# Mutating an antibody Fv against a Providencia helix-turn-helix protein

The target, a helix-turn-helix protein from Providencia, has the sequence: MMKNREINIRFGMYVQYMRKHKGISGAEFARRLNVSQQQVSRYEKGVTTVNLLMMEKIINALELRWDEFIHQIIYAESPSWLRVRSRTVERKIPMNNQH

The starting antibody Fv is: VH: QVQLVQSGAEVKKPGASVKVSCKASGYTFTNYGMSWVRQAPGQGLEWMGVIFSSGSTKYAQKLQGRVTMTTDTSTSTAYMELRSLRSDDTAVYYCARSTFNSFSVWGQGTTVTVSS VL: DIQMTQSPSSLSASVGDRVTITCRASEDIGRFLSWYQQKPGKAPKLLIYAAELRATGVPSRFSGSGSGTDFTLTISSLQPEDFATYYCQQGYELTTFGQGTKLEIK

A model of the two together, with the target as the first chain:
């Protein structure tokens, strides 16, 4: 089974989730990307493969952080085949005023 | 061990308000939205609304005007307040962490009983 | 509002049976469909998200399929612990749950 389909679906769902999280309409998001609302829908449904340049445009248009994107798409709630590398390099992040 | 722990059961009279808390642990609270879902006795699940970490909210239209969802990021706690209670608001109220427009982690539920 | 209709409302089956539950959306929701299992007195548990992806720790006998408006949850070999109520949920535009399917084991 091709794993690329799962990643496209997770990316599209994350993009829509974060767009709604930030209160950005589909029409406004389309305007920021200079694409149609139909194309925004295709990205968010995961039916269009997104290259690195468009991925960067989407991340910038929604003012997302690359580290959160990588965590949410690659590592969070992911199948085991996606999580191997994060376990070997994960570091404890200090919690200010919580220690 | 991601966990959502809710406040205890409540008994209320019609016309009163209830505020249920949901304390999160084991994850970065501000990376996820929090939804509230209720279930009347013997009935299905009913989505009530969501609060995003930005403070933005979306409520089910049926509840618009009666519900307020808030968060306190310093305590990693979400709150749902339902006002002008009616007997048909008797239900178990769940908080649920939203992941990819799905609910990956659920609280244990809070029973709210509205009776005269 | 996007309406979600589950079928059947209830069913009885034996251990080892293959069980299929369907969910229909009133409009195209892509793959923004999740399935939950709820046992009496417990919170729901996420089984499937994105129509076909198993949540962490969910046994492989659970599978989801579909896109657009028609979705299916399949349990390939029913186990005694699978006695529960199952819900579908769309996450495309706000959120709506199906009415539930009660699975009783004979």
């Amino acid at each position: 089974m091709m794993k690329n389909r799962e990643i496209n679906i997770r990316f599209g769902m994350y993009v829509q989730y974060m767009r709604k999280h930030k209160g950005i309409s589909g029409a406004e998001f389309a305007r920021r990307l200079n694409v149609s609302q139909q194309q925004v829908s295709r990205y968010e449904k995961g039916v269009t493969t997104v290259n690195l340049l468009m991925m960067e445009k989407i991340i910038n248009a929604l003012e997302l952080r690359w580290d959160e994107f990588i965590h949410q798409i690659i590592y969070a709630e992911s199948p085991s085949w996606l999580r191997v590398r994060s376990r070997t390099v994960e570091r404890k992040i200090p919690m200010n005023n919580q220690h | 061990q991601v966990q959502l722990v809710q406040s205890g059961a409540e008994v209320k009279k019609p016309g009163a308000s209830v505020k249920v808390s949901c304390k999160a642990s084991g994850y970065t609270f501000t990376n996820y939205g929090m939804s509230w879902v209720r279930q009347a006795p013997g009935q299905g699940l009913e989505w009530m609304g969501v609060i995003f970490s930005s403070g933005s909210t979306k409520y089910a239209q049926k509840l618009q005007g009666r519900v307020t969802m808030t968060t306190d990021t310093s305590t990693s706690t979400a709150y749902m307040e339902l006002r002008s209670l009616r007997s048909d608001d008797t239900a178990v109220y769940y908080c649920a962490r939203s992941t990819f427009n799905s609910f990956s982690v659920w609280g244990q539920g809070t029973t709210v009983t509205v009776s005269s | 509002d996007i309406q979600m209709t589950q079928s059947p409302s209830s069913l009885s089956a034996s251990v080892g049976d293959r069980v299929t539950i369907t969910c229909r959306a009133s409009e195209d929701i892509g793959r923004f469909l999740s399935w939950y299992q709820q046992k009496p007195g417990k919170a729901p548990k996420l089984l499937i998200y994105a129509a076909e992806l198993r949540a962490t720790g969910v046994p492989s006998r659970f599978s989801g399929s579909g896109s657009g408006t028609d979705f299916t949850l399949t349990i390939s070999s029913l186990q005694p612990e699978d006695f529960a109520t199952y819900y579908c949920q769309q996450g495309y535009e706000l959120t709506t749950f199906g009415q539930g399917t009660k699975l009783e084991i004979k």

The site is largely helical. Initially, CDR-H3 meets Arg10, Met13, Tyr14, Gln72 and the loop residue Glu77, CDR-H2 reaches His21, and the light chain lies along Arg5 to Gln16. Antibody residues carry H: or L: for the heavy or light chain and are numbered sequentially along each; unprefixed residues are the target's.

All structures and effects are computed predictions, assessed at the interface, and none is measured. Each variant is built on and compared with the template, the best design so far.

## H:S104N

H:S104N is expected to make little difference and is not kept. In CDR-H3, H:Ser104 only grazes Glu77; the longer asparagine rests against it without evident benefit.

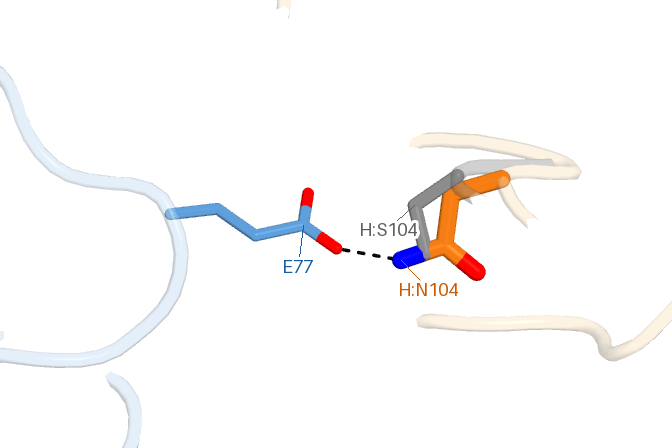
H:S104N beside Glu77, with the old side chain gray, the new one orange and target residues blue. Dashes in these pictures mark polar contacts in a single prediction; the text goes by what most predictions agree on, which may be fewer bonds.

## H:N31S

The calculation is indifferent to H:N31S, so the template stands. H:Asn31 in CDR-H1 skims Glu68 and Gln72. Serine hydrogen-bonds to Gln72 through its backbone, which requires no particular side chain.

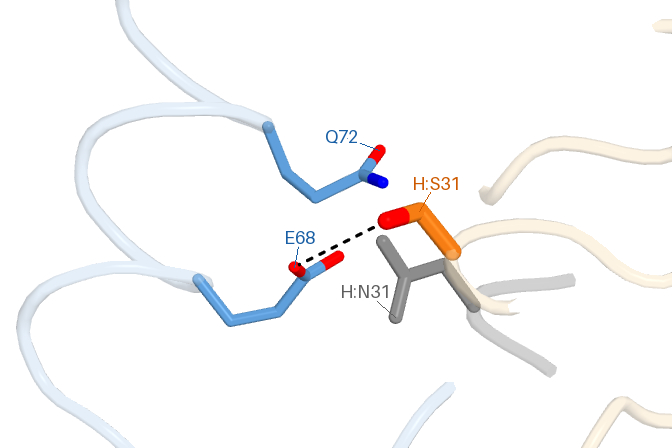
H:N31S with Glu68 and Gln72.

## L:E52D and L:E93T

Together, L:E52D and L:E93T are strongly favored and form the new template. The shorter aspartate preserves the CDR-L2 salt bridge with Arg5, while threonine in CDR-L3 brushes Lys20 as glutamate did. Such similar contacts leave the gain unexplained, and neither mutation can be credited alone.

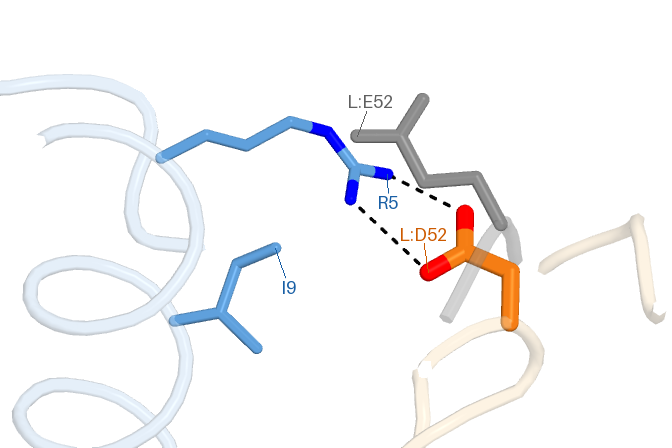
L:E52D with Arg5 and Ile9.

## H:S104M and L:R31V

Combining H:S104M with L:R31V is expected to hurt greatly. H:Ser104 hydrogen-bonds to Glu77 in the current template, whereas methionine can only lean on it. In CDR-L1, valine removes a positive charge near Arg5 but loosens the packing on Ile9. The pose shifts and H:Phe100 leaves Tyr17; either mutation could be responsible.

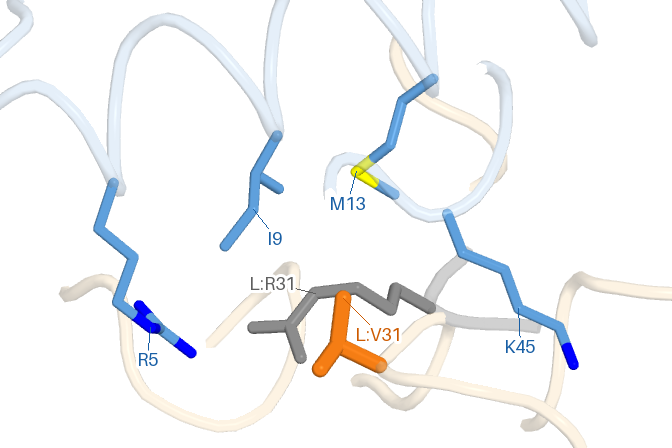
L:R31V with Arg5, Ile9, Met13 and Lys45.

## H:K58I and L:F32L

The pair H:K58I and L:F32L is strongly disfavored, yielding no reliable model of the complex. H:Lys58 in CDR-H2 hardly reaches His21, but L:Phe32 in CDR-L1 covers Met13, Gln16 and Tyr17. Losing that ring is the likelier cause, though it is not isolated.

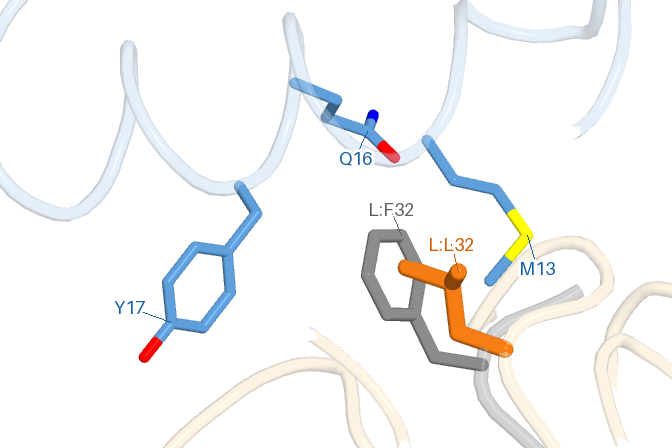
L:F32L laid onto the earlier design's pose, with Met13, Gln16 and Tyr17.

## L:G91N

L:G91N is expected to help and joins the template. Like glycine, asparagine at this CDR-L3 position makes only glancing contact with Tyr17. Elsewhere, H:Thr30 and H:Asn31 gain hydrogen bonds to Arg65, H:Asn31 meets Asp67, and H:Thr99 leaves Glu77. The benefit may be indirect, perhaps through loop conformation.

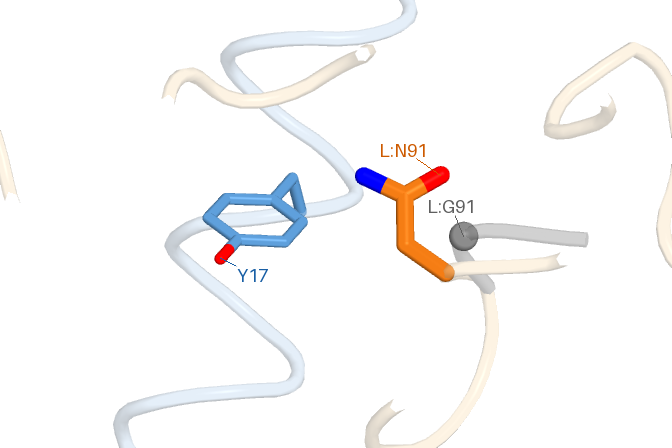
L:G91N beside Tyr17.

## H:F100Y, L:G30N and L:R54V

The calculation favors H:F100Y, L:G30N and L:R54V together, and all are carried forward. H:Tyr100 in CDR-H3 retains phenylalanine's packing on Arg10, Met13, Tyr14, Tyr17 and Gln72, and hydrogen-bonds to the backbones of Arg10 and Gln72. Where glycine made no lasting contact, L:Asn30 in CDR-L1 bonds to Gln16 and the Glu44 backbone and rests on Lys45. Position L:54 stays clear of the target.

The Arg65 and Asp67 contacts disappear, while H:Arg97 and H:Thr99 regain Glu77. The added hydrogen bonds plausibly contribute, but individual shares are unknown.

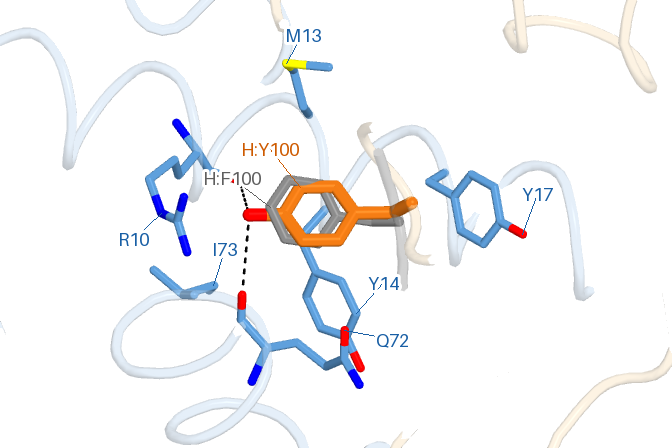
H:F100Y with Arg10, Met13, Tyr14, Tyr17, Gln72 and Ile73.

## H:T99D

A large penalty is expected from H:T99D. Threonine in CDR-H3 sits against Glu77, so aspartate brings two negative charges together. Repulsion probably contributes, and the neighboring H:Tyr100 also loses its bond to the Arg10 backbone.

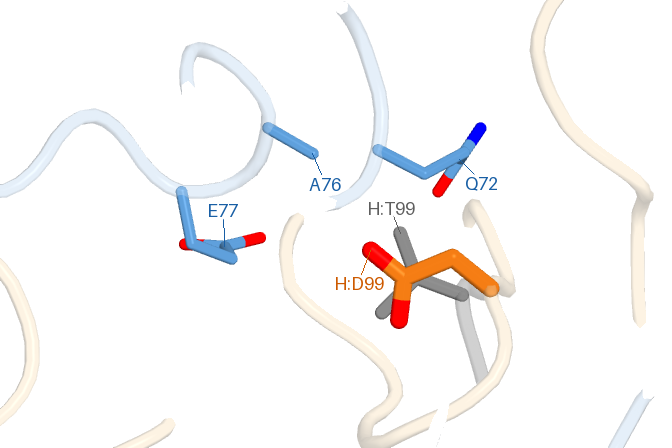
H:T99D with Gln72, Ala76 and Glu77.

## H:T99K

H:T99K is strongly disfavored, and the antibody can no longer be placed with confidence. Lysine might complement Glu77, but it is long, and Arg10 is nearby. Since both charges fare badly, this position seems to suit a compact, neutral residue.

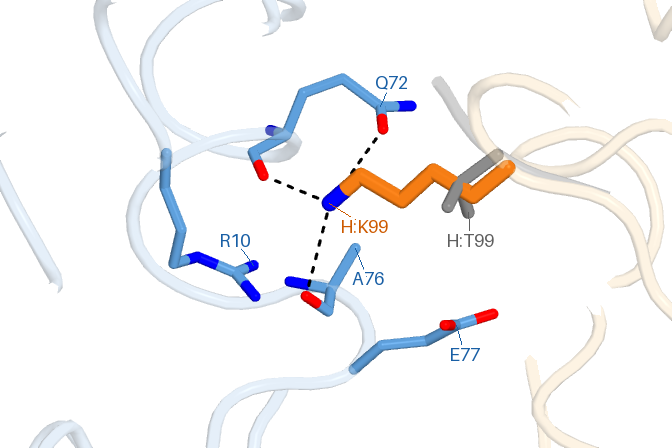
H:T99K with Arg10, Gln72, Ala76 and Glu77.

## L:N91K and L:Y92H

L:N91K with L:Y92H is expected to hurt. Lysine remains marginal to Tyr17, while histidine replaces tyrosine's packing on Lys20 with faint contacts to Gln16 and Lys20. CDR-H3 loses the H:Arg97 salt bridge to Glu77 and the bond to Arg10, which renewed Arg65 contacts apparently cannot offset.

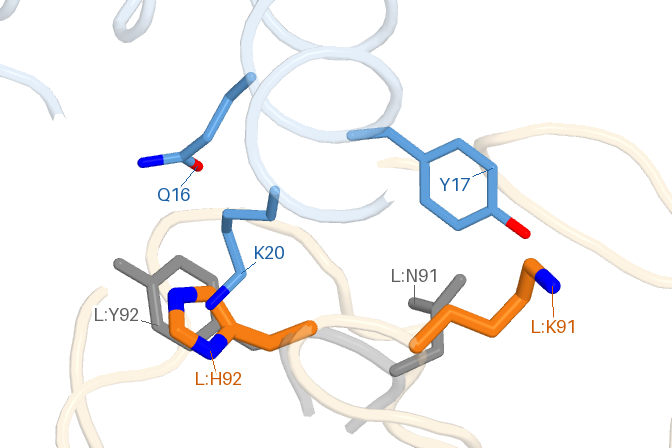
L:Y92H and L:N91K with Gln16, Tyr17 and Lys20.

## L:N30Q and L:R31D

The calculation strongly disfavors L:N30Q with L:R31D and finds no dependable pose. Glutamine may be too long for the bonds L:Asn30 makes to Gln16 and Glu44. Aspartate could attract Arg5, but lacks the long side chain that lay on Ile9. The two effects cannot be separated.

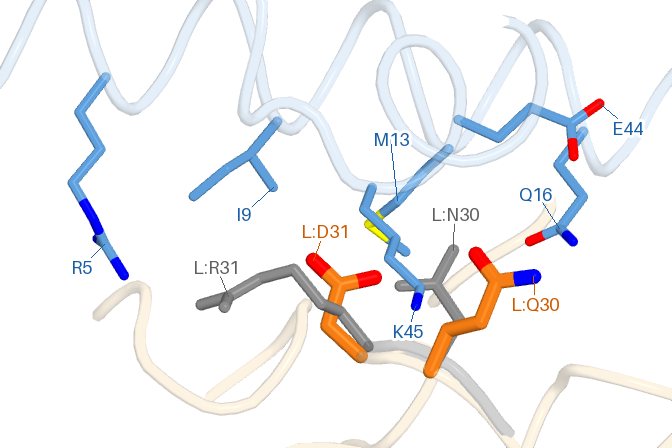
L:R31D and L:N30Q laid onto the earlier design's pose, with Arg5, Ile9, Met13, Gln16, Glu44 and Lys45.

## H:N31Y, H:S102D and L:F32G

H:N31Y, H:S102D and L:F32G are jointly expected to hurt severely. The pose moves, and H:Tyr31 merely grazes Ser78 where asparagine held His71 and Gln72. H:Asp102 in CDR-H3 gains a salt bridge with Arg10, but glycine gives up the L:Phe32 packing, and H:Arg97 and H:Thr99 release Glu77. The new charge pair seems insufficient compensation.

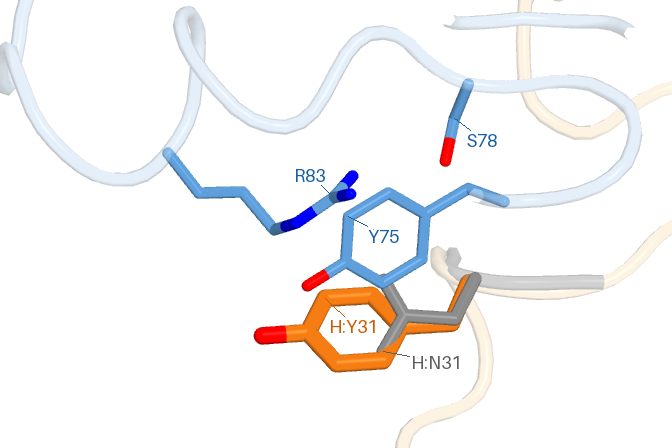
H:N31Y, with the old binder laid onto the new pose, beside Tyr75, Ser78 and Arg83.

## H:Y32E, H:Y100M and L:R31K

The combination of H:Y32E, H:Y100M and L:R31K is heavily disfavored. In CDR-H1, glutamate hydrogen-bonds to His71 but abandons tyrosine's contacts with Ala76 and Glu77. H:Met100 keeps most of the ring's packing yet loses the Arg10 bond, and L:Lys31 leaves Ile9. H:Arg97 and H:Ser104 also lose their bonds to Glu77, so the cost may be widely shared.

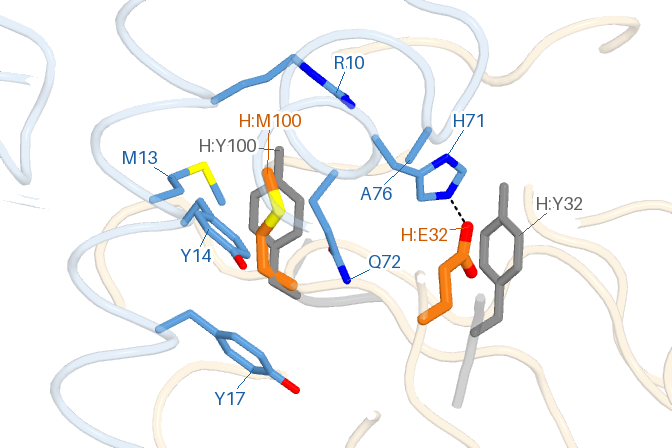
H:Y100M and H:Y32E with Arg10, Met13, Tyr14, Tyr17, His71, Gln72 and Ala76.

## H:F52L, H:R97N and L:Y49W

Introducing H:F52L, H:R97N and L:Y49W is expected to hurt. Leucine in CDR-H2 keeps His21 and adds Met18, but neutral H:Asn97 forfeits the Glu77 salt bridge. At framework position L:49, tryptophan lies against Arg10 and Glu77 in place of tyrosine's hydrogen bonds to Glu6 and Arg10. Trading polar bonds for packing is a plausible cause.

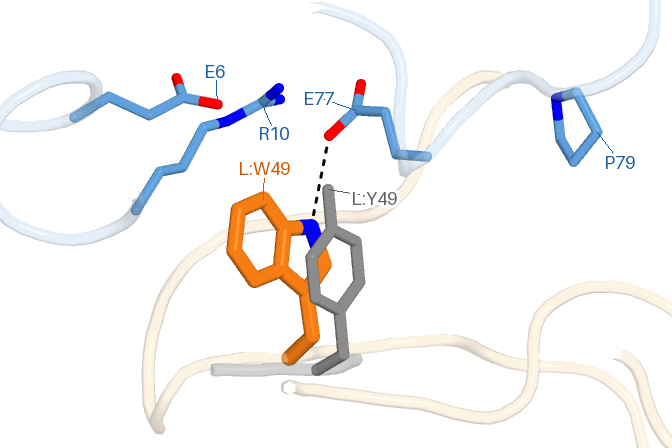
L:Y49W with Glu6, Arg10, Glu77 and Pro79.

## L:Y92R

L:Y92R is strongly disfavored. Arginine still lies against Lys20 and adds a hydrogen bond to Gln16, but it puts positive charge beside the lysine, and L:Thr93 loses its bond to that residue. A neutral ring probably suits Lys20 better.

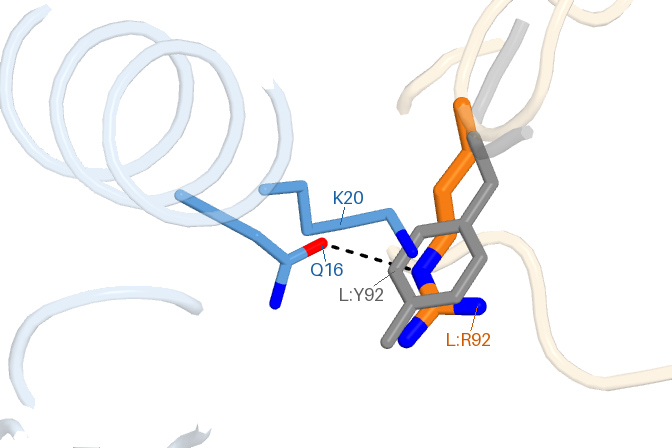
L:Y92R with Gln16 and Lys20.

## L:F32W

The calculation disfavors L:F32W. Tryptophan retains the packing on Met13 and Tyr17 and hydrogen-bonds to Gln16, yet L:Asn30 loses Glu44 and L:Thr93 loses its bond to Lys20. The larger ring may displace neighboring loop residues.

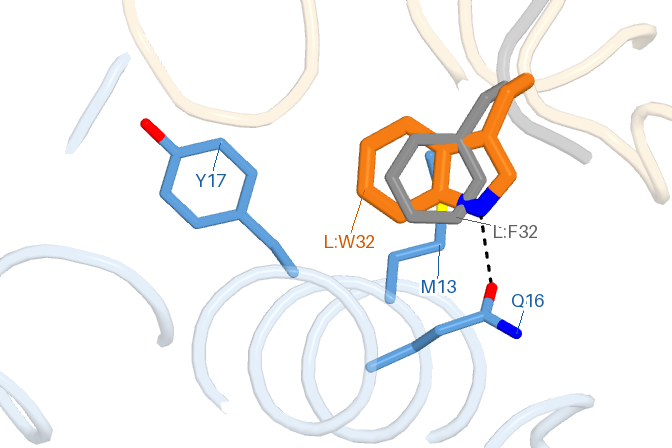
L:F32W with Met13, Gln16 and Tyr17.

## H:N101R, L:D52G and L:L53I

Together, H:N101R, L:D52G and L:L53I are expected to hurt greatly, and no convincing complex emerges. Arginine adds bulk and positive charge where H:Asn101 skimmed Arg10 and Met13. Glycine removes the acid paired with Arg5, and isoleucine reshapes the side chain resting on Glu6. Any of these could contribute.

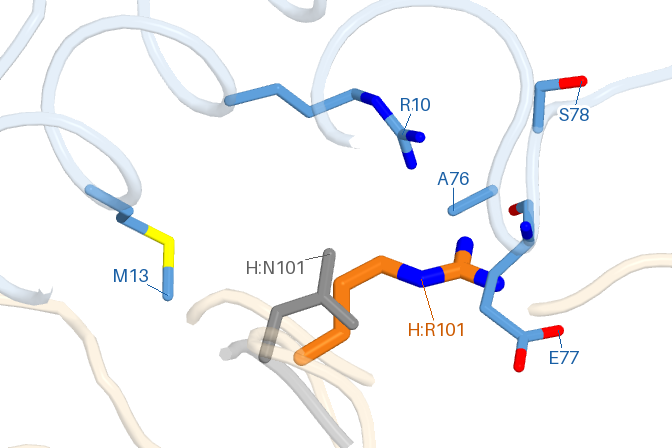
H:N101R laid onto the earlier design's pose, with Arg10, Met13, Ala76, Glu77 and Ser78.

## H:N31Y, L:R31S and L:Y92T

H:N31Y, L:R31S and L:Y92T are strongly disfavored as a set. H:Tyr31 keeps His71 and Gln72 and extends to Asp67 and Glu68, but the smaller light-chain residues give up packing on Ile9 and Lys20. As the pose shifts, CDR-H3 loses contacts with Glu77 and Arg10, apparently outweighing the peripheral gains.

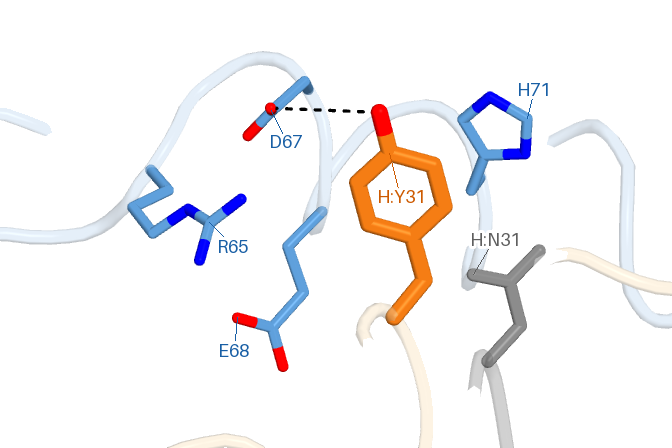
H:N31Y with Arg65, Asp67, Glu68 and His71.

## The resulting design

The best design carries H:F100Y, L:G30N, L:E52D, L:R54V, L:G91N and L:E93T. It is strongly favored over the starting antibody, and its interface is predicted with confidence.

Its sequence is: VH: QVQLVQSGAEVKKPGASVKVSCKASGYTFTNYGMSWVRQAPGQGLEWMGVIFSSGSTKYAQKLQGRVTMTTDTSTSTAYMELRSLRSDDTAVYYCARSTYNSFSVWGQGTTVTVSS VL: DIQMTQSPSSLSASVGDRVTITCRASEDINRFLSWYQQKPGKAPKLLIYAADLVATGVPSRFSGSGSGTDFTLTISSLQPEDFATYYCQQNYTLTTFGQGTKLEIK

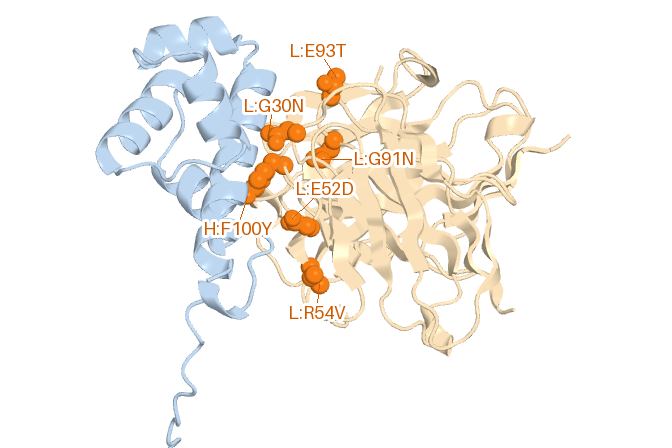
The final complex, with the target pale blue, the antibody pale orange and side chains differing from the start as orange spheres.

## What the target asks of a binder

The predictions favor an aromatic core on the Arg10 to Tyr17 surface: tyrosine at H:100 and phenylalanine, rather than the bulkier tryptophan, at L:32. Around Glu77 they favor H:Arg97 as a charge partner, H:Ser104 as a hydrogen-bond donor and a small, neutral H:Thr99, with H:Tyr32 alongside.

On the light chain, the favored design pairs L:Asp52 with Arg5, L:Tyr49 with Glu6 and Arg10, L:Asn30 with Gln16 and Glu44, and L:Tyr92 and L:Thr93 with Lys20. L:Asn91 appears to help indirectly. L:Arg31 seems worth keeping on Ile9 despite nearby Arg5, although it is only ever replaced alongside other mutations, a caveat that applies to many of these positions.

The calculation most clearly argues against aspartate or lysine at H:99 and arginine at L:92. More tentatively, it disfavors shrinking the central aromatics or gaining peripheral contacts at the expense of those with Arg10 and Glu77.